The chemical problem at this site was how to cover greasy strand residues while also satisfying the charged side chains and exposed backbone groups around them. The target was Pseudomonas ultraviolet light resistance protein A, possibly just one domain of it, and the binder was a helical minibinder of 84 residues.

Target sequence: MNVKILGRLCASGKVIPCYTFKIPAGFPNPAADHIEQDFSFDRLMDLRAPHIYVAKIDGDSMEGAKIFHDSLVVVDRSRKPSSGSIVIAALNNEPLCKILILQGDHVVLKSANPAYPPRHVLEGEELSIWGVVRHGVTSFE

Starting binder: QVFDFLKPGEYSKEIIEIFEKGEKAYEELYEKYKKTGDKAGFDREHREAFQKARDELKEKTDDEYAYKDLQMMQAAFKQDFLSQ

Predicted starting complex, target first:
Amino acid sequence: MNVKILGRLCASGKVIPCYTFKIPAGFPNPAADHIEQDFSFDRLMDLRAPHIYVAKIDGDSMEGAKIFHDSLVVVDRSRKPSSGSIVIAALNNEPLCKILILQGDHVVLKSANPAYPPRHVLEGEELSIWGVVRHGVTSFE
Amino acid sequence: QVFDFLKPGEYSKEIIEIFEKGEKAYEELYEKYKKTGDKAGFDREHREAFQKARDELKEKTDDEYAYKDLQMMQAAFKQDFLSQ
């Protein structure tokens, strides 16, 4: 699996009009229903957090996490990884995107695809976690 | 490519120079080994060059982001060579 880091996101994304339906528990004033509200991908995806980067994913080992070949992923480099985090990392100087599993002293890099067995990180191996994946963007072309 | 995400204002001049040495070393090793496809020779010299770069980086900064960026740069270059 190849990962290509594309760069840091711009902090000043545009606001797009967003029309939403809301179903309140008690019906409010009908004239307020279906109010057009502003939308920003920065706000939806929390892209204004420090150290936000974009990377492109090559391969199919993470399809079960909705990360497909040619998907873009939004990576937060300031976020501490935990067990279950999807990470961008280097293992023995090979880039990867996998699920980080922490089980006591053991570190496992798990694919979201049953065709790929889990990778147990052995003593003496060099694992460097570059950032935590927060979002994915997939084009359907 | 990988180096393009390291904008000048993010790191000091001294740190940027270390990253540039690593990139230049990769370019020289790519040219040296691309015709033969000698993966073992490339890997040996690539690791040696980036070990030297890591040692220099540790003398200049305690910034873990810089260490991780250098490791990812090394990984991306190795992948680039192996994909030809």

All structures and outcomes here came from a predictive model, not from an assay. The starting binder met the target mainly through helix 3. Each candidate added mutations to the best binder so far, which I'll call the baseline.

The first candidate combined Y65F and K78E. Binder Y65 had rested on target R77 and hydrogen-bonded to its backbone, while binder K78 formed a salt bridge with target E94. Predicted binding strength shrank sharply, and no reliable pose emerged. Placing an acid opposite target E94 may have hurt, but the lost tyrosine hydroxyl was not tested separately.

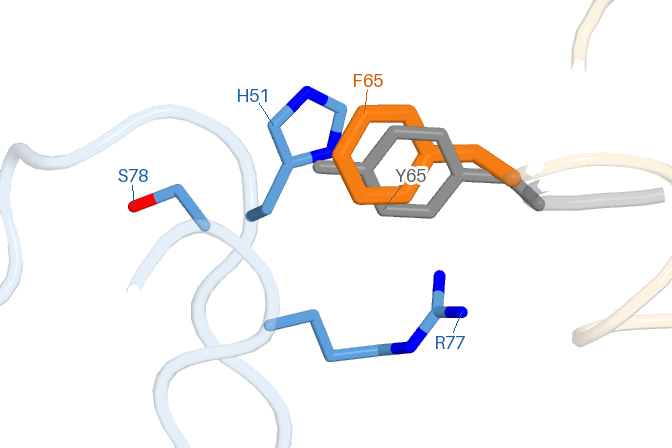
Y65F is shown with the old side chain in gray, the new one in orange, and target H51, R77 and S78 in blue. Here and below, any dashes link polar atoms that lie close in one sampled model; the text goes by what most predictions agree on, which may be fewer bonds.

Next came Q1S, H46L and Y65D, where only the tyrosine had a steady partner, target R77. These mutations were expected to make binding about the same. Binder D65 made no steady contact and binder E10 lost its bridge to target R8, but the binder's N-terminal loop gained backbone hydrogen bonds to target R77 and Y53, perhaps compensating. The baseline stayed.

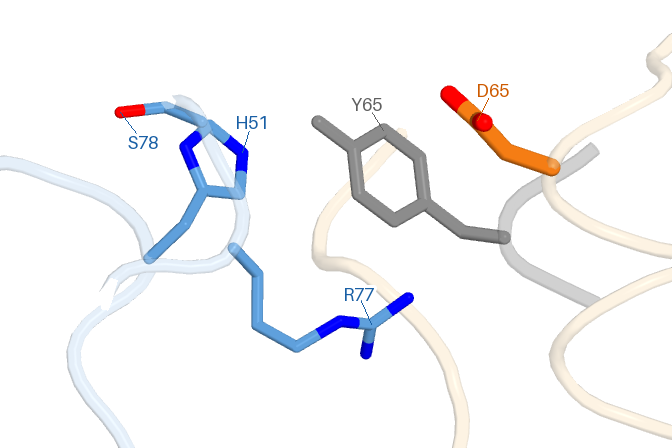
Y65D is shown beside target H51, R77 and S78.

Q1F, Y65K and A75K revisited positions 1 and 65 and replaced an alanine nestled against target N93, E94 and P95. Computationally, this binder bound far less well than the baseline and could not be placed with confidence. Lysine may have been too long for the alanine's space.

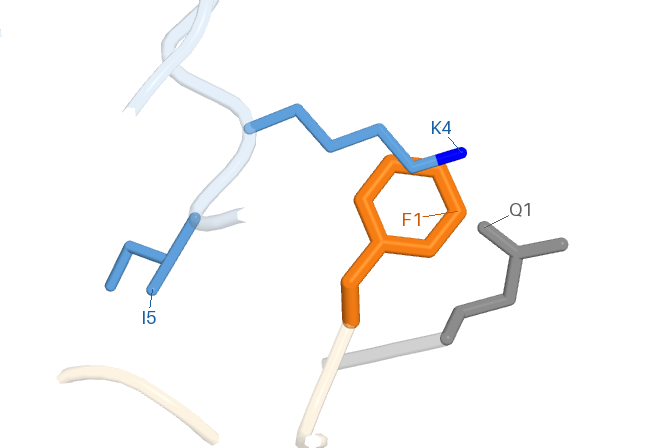
Q1F is overlaid on the earlier pose, near target K4 and I5.

F5V, Y65R and Q79T changed a phenylalanine that grazed target I5, Y53 and W130, the tyrosine on target R77, and a glutamine that hydrogen-bonded to target N2 and touched P95. Of the two, the baseline was by far the better predicted binder. With no trustworthy pose, the cause remained unclear.

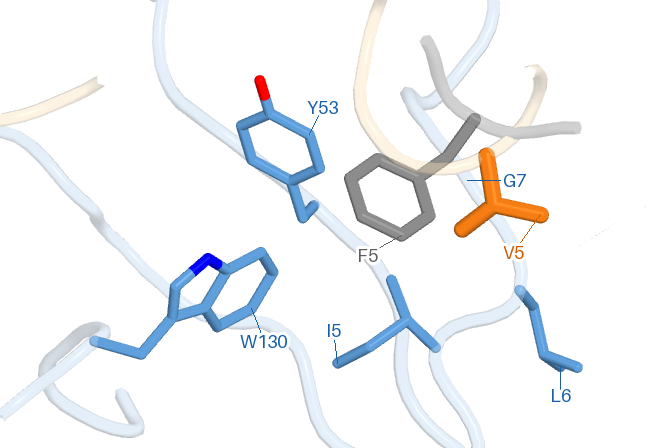
F5V appears with target I5, Y53 and W130.

E10R and Q79E altered the binder's partners for target R8 and N2, respectively. Modelled affinity went down steeply, leaving no dependable pose. Arginine facing arginine suggested repulsion, although a new charge against target P95 could also have been costly.

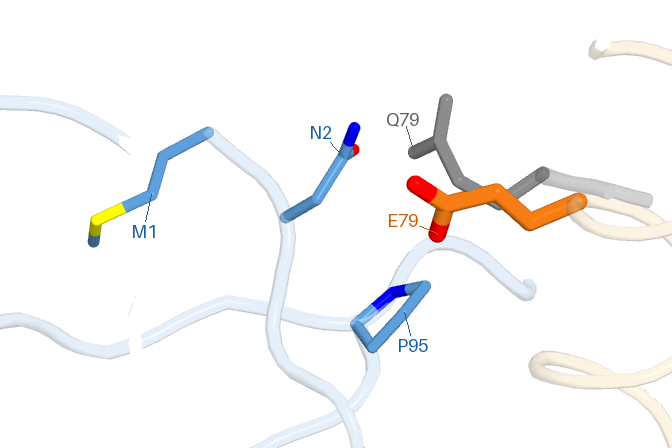
Q79E is drawn with target M1, N2 and P95.

Y65V and Q74Y replaced residues lying against target R77 and N93. The binder's predicted hold was essentially unchanged, and the baseline was kept. Both new side chains only brushed those partners, while binder R54 gained a salt bridge to target E126. Tyrosine again looked dispensable at position 65.

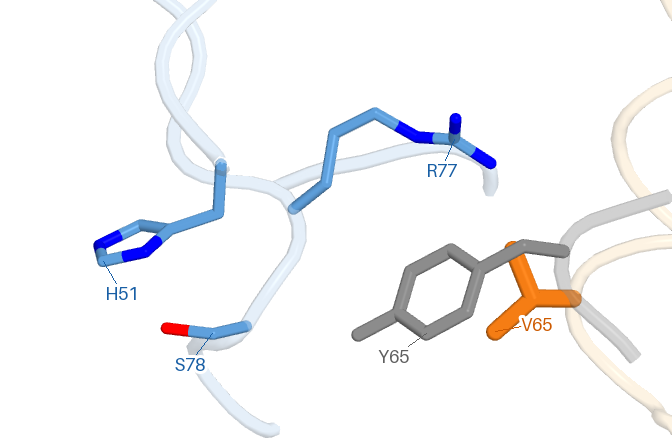
Y65V is shown near target H51, R77 and S78.

E28K and M72F paired a position without steady target contact with a methionine seated among target I5, A89, A90 and W130. Computed binding strength shrank, and the pose became uncertain. A rigid ring may have fitted this hydrophobic patch less well than flexible methionine.

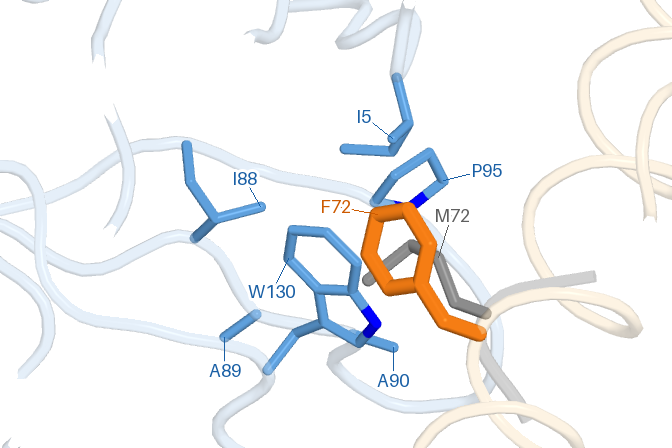
M72F appears among target I5, I88, A89, A90, P95 and W130.

Q1G and A75N changed the binder's free first residue and the alanine against target N93 to P95. The pair was predicted to make binding much weaker, with no convincing pose. Since position 1 had tolerated serine, crowding at 75 was the likelier explanation.

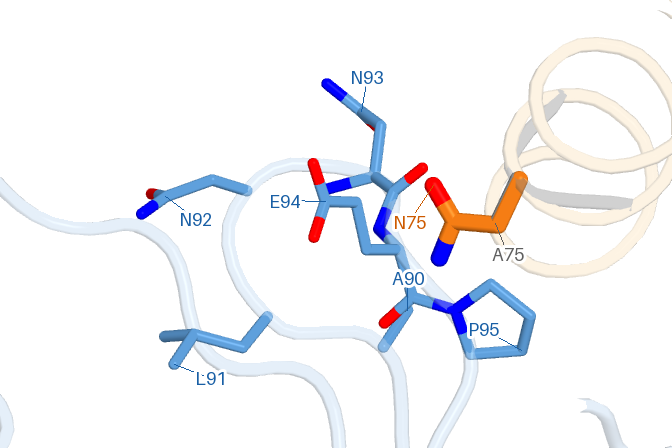
A75N is overlaid on the earlier pose, beside target residues A90 to P95.

Another candidate carried L6F, A76Q and Q79M. Binder L6 and A76 had no steady partners, whereas Q79 touched target N2 and P95. Computationally, it bound far more favorably and became the baseline. Binder F6 lay against target I5 and W130, with a backbone hydrogen bond to target Y53. Binder Q76 hydrogen-bonded to the backbone of target V3 and I5, and binder M79 rested on target P95. An amide suits an exposed strand edge and nonpolar side chains suit greasy surfaces, so each mutation could have contributed.

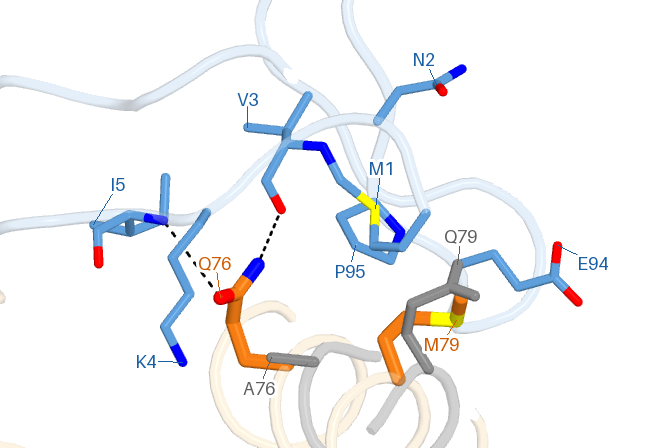
Q79M and A76Q are shown with target M1 to I5, E94 and P95.

K7D and R47H followed. Binder K7 had skimmed target H51 and Y53, and binder R47 had skimmed target N93. The better predicted binder was the candidate, so both mutations were carried forward. Binder D7 formed a salt bridge with target R8 and a backbone hydrogen bond to target Y53, while binder H47 stayed marginal. Charge complementarity at position 7 was the probable benefit, though it was not isolated.

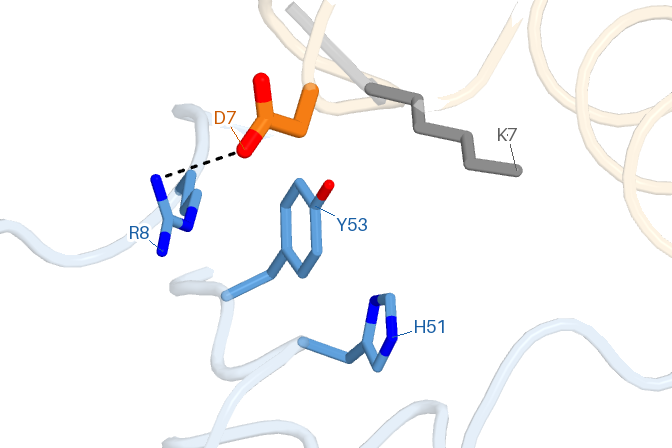
K7D is drawn with target R8, H51 and Y53.

F19L, L70A and S83D changed two residues without steady contacts and a serine just reaching target N2. Predicted affinity went down markedly. Binder D83 hydrogen-bonded to target N2, while binder K78 lost its bridge to target E94. The contacts explained little here, and trimming hydrophobic side chains may instead have disturbed the binder's own packing.

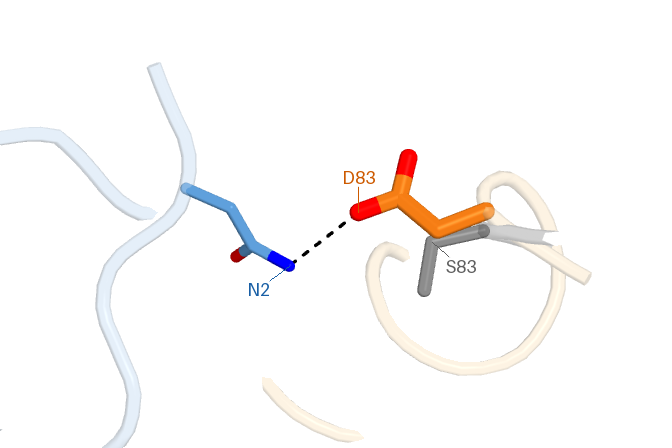
S83D is shown beside target N2.

A75F and Q76A replaced the alanine against target N93 to P95 and the glutamine bonded to the backbone of target V3 and I5. The modelled hold was much weaker, and no pose was credible. Bulk at 75 and loss of the amide at 76 were both plausible causes.

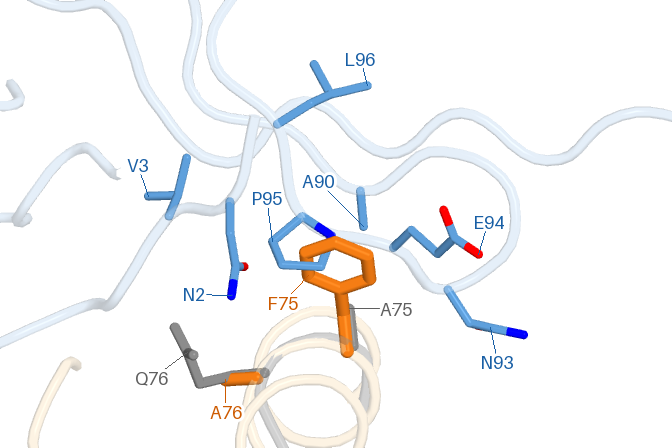
A75F and Q76A are overlaid on the earlier pose, near target N2, V3 and N93 to P95.

In the L57I, M79N and S83E candidate, the leucine had lacked a steady partner, the methionine had leaned on target P95, and the serine had grazed target N2. Predicted binding strength shrank. Binder N79 still touched target P95 and gained a hydrogen bond to N2, but binder K68 lost its bond to the backbone of target I129. A polar contact may have been a poor trade for methionine's nonpolar surface.

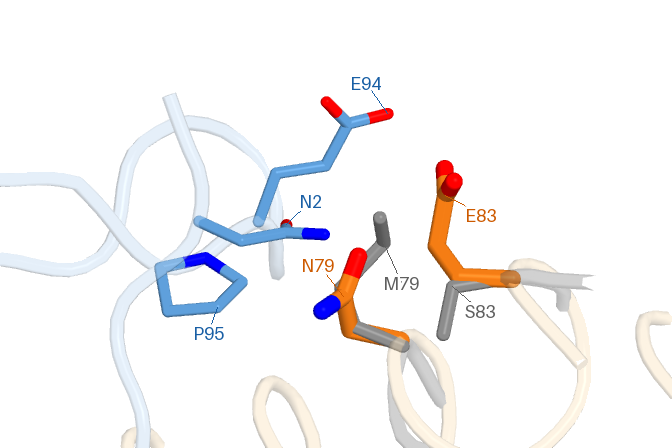
M79N and S83E appear with target N2, E94 and P95.

D4K, R54N and K68H altered residues that, respectively, touched target L6, paired with target E126 and bonded to the backbone of target I129. Together they were expected to make binding far weaker. The new lysine reached the backbone of target I5 but sat near the like charge of target K4. Binder H68 bonded to target S128 instead, and the bridge to target E126 vanished. Poorer electrostatics probably outweighed the new hydrogen bonds.

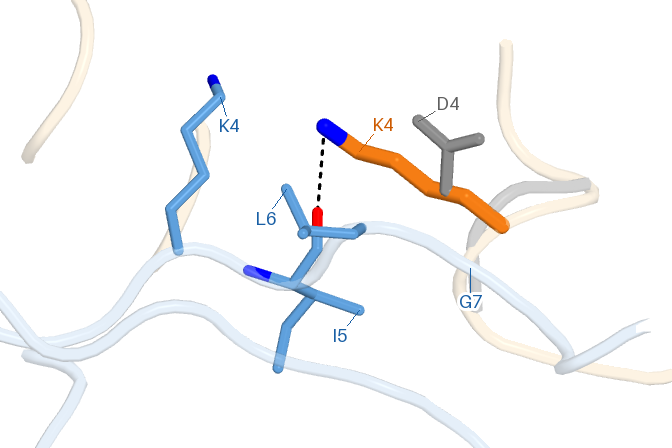
Binder D4K is shown against target K4, I5, L6 and G7.

F19L was then paired with D43A, and neither original residue had steadily touched the target. Computationally, this binder bound more favorably and became the baseline. The new residues also lacked steady contacts, so any effect was presumably indirect. Binder Y65 and K68 settled against target R77 and I129, while the bridge from binder K78 to target E94 disappeared. Neither F19L nor losing that bridge therefore seemed enough to explain the earlier drop with L70A and S83D.

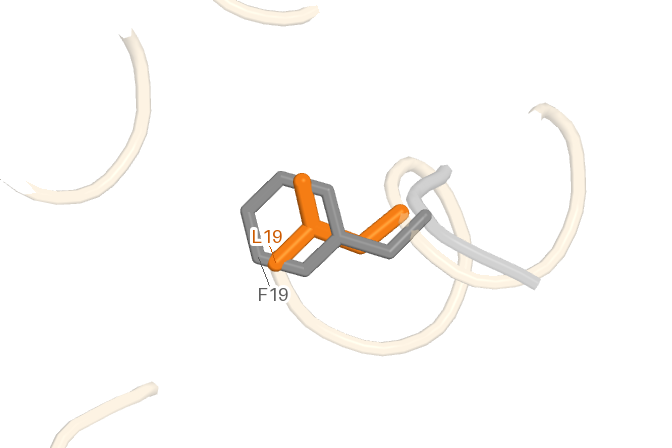
F19L is shown with no target residue close enough to draw.

F5Y, D7F and A75W changed the binder's contacts with target I5 and R77, with R8 and Y53, and with N93 to P95, respectively. The baseline was the better predicted binder by a wide margin, and the candidate had no reliable pose. This fitted the other enlargements of binder A75, though losing the aspartate could also have mattered.

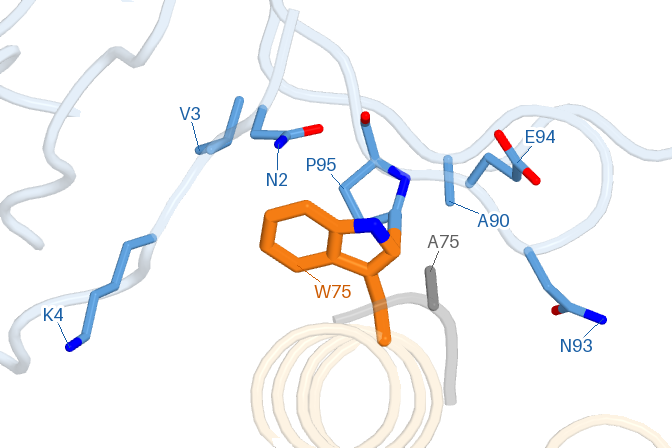
A75W appears with target N2 to K4, A90 and N93 to P95.

D4T and D7Y removed an aspartate lying on target L6 and G7 and another bridging to target R8. Computed affinity went down sharply. Binder T4 had no steady partner, binder Y7 touched target H51 instead, and binder F5 lost its backbone bond to target R77. The acids had probably helped position this loop along a positively charged strand.

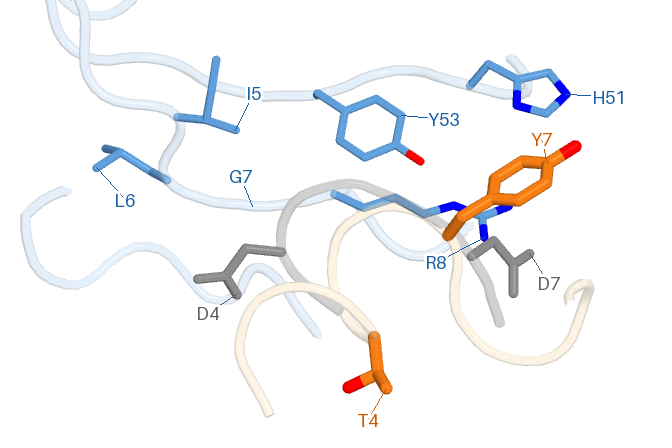
D7Y and D4T are drawn with target I5 to R8, H51 and Y53.

R54H and M72D replaced the partner of target E126 and the methionine now seated on target I88, A89, A90 and W130. The predicted hold was far weaker. The binder adopted a different pose, with its H54 disengaged and its D72 paired with target R77. The cost of burying a carboxylate in a hydrophobic patch plausibly drove the move.

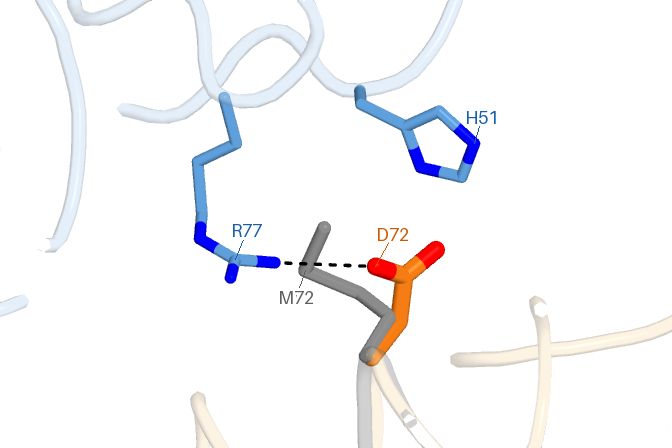
M72D is shown near target H51 and R77, with the old binder overlaid on the new pose.

F6A and Q74Y changed a phenylalanine that by then only brushed target Y53 and a glutamine on target N93. Modelled binding strength shrank greatly. Neither replacement made steady contact, and binder D4, D7 and E10 lost contacts with target L6, Y53 and H51. Q74Y had been tolerated in an earlier background, which suggested that the ring of binder F6 supported the loop.

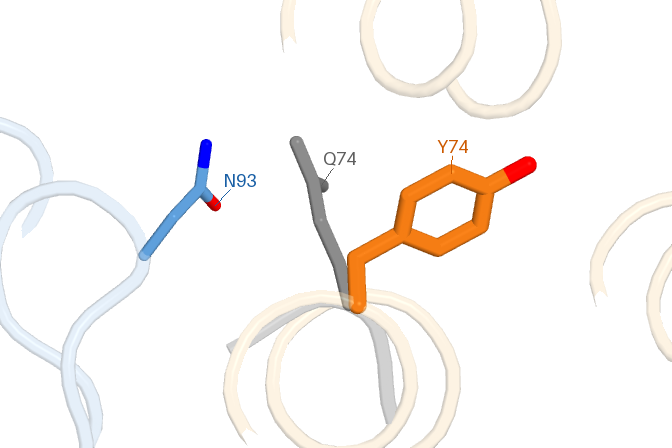
Q74Y is shown beside target N93.

The best design overall was the baseline reached with F19L and D43A, which also carried L6F, K7D, R47H, A76Q and Q79M. It had a confidently modelled interface and was predicted to bind far better than the start.

Final binder: QVFDFFDPGEYSKEIIEILEKGEKAYEELYEKYKKTGDKAGFAREHHEAFQKARDELKEKTDDEYAYKDLQMMQAQFKMDFLSQ

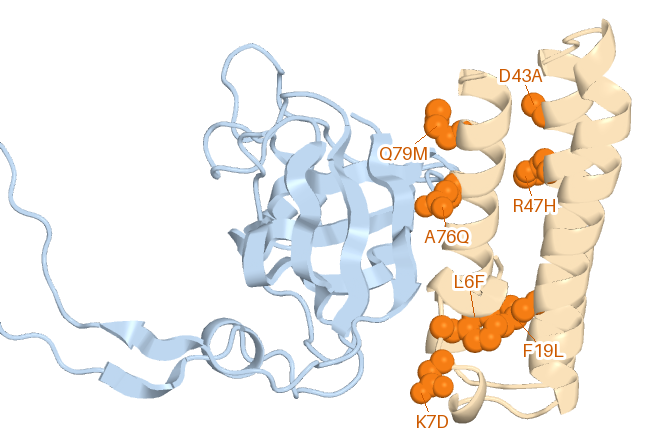
The final complex shows the target in pale blue and the binder in pale orange, with side chains that differ from the start as orange spheres.

For this target, the predictions favored a helix with a flexible hydrophobe at binder position 72 against target I88 to A90 and W130, a small residue at 75 against target N93 to P95, an amide at 76 for the backbone of target I5, and methionine at 79 over target P95. Polar contacts surrounded that center: binder D7, R54, D69 and D80 paired with target R8, E126, R77 and K4, respectively, while binder K68 and Q71 hydrogen-bonded along target E126 to I129. Binder positions 69, 71 and 80 were never varied, so their roles rested on the structure alone.

The predictions also favored an N-terminal binder loop with acids at 4 and 7 and phenylalanines at 5 and 6, whereas position 65 accepted aspartate or valine. They disfavored candidates that enlarged A75, put a ring or an acid at 72, or placed positive charge near target K4 and R8. Because mutations always arrived in groups, each of these single-position preferences is an inference.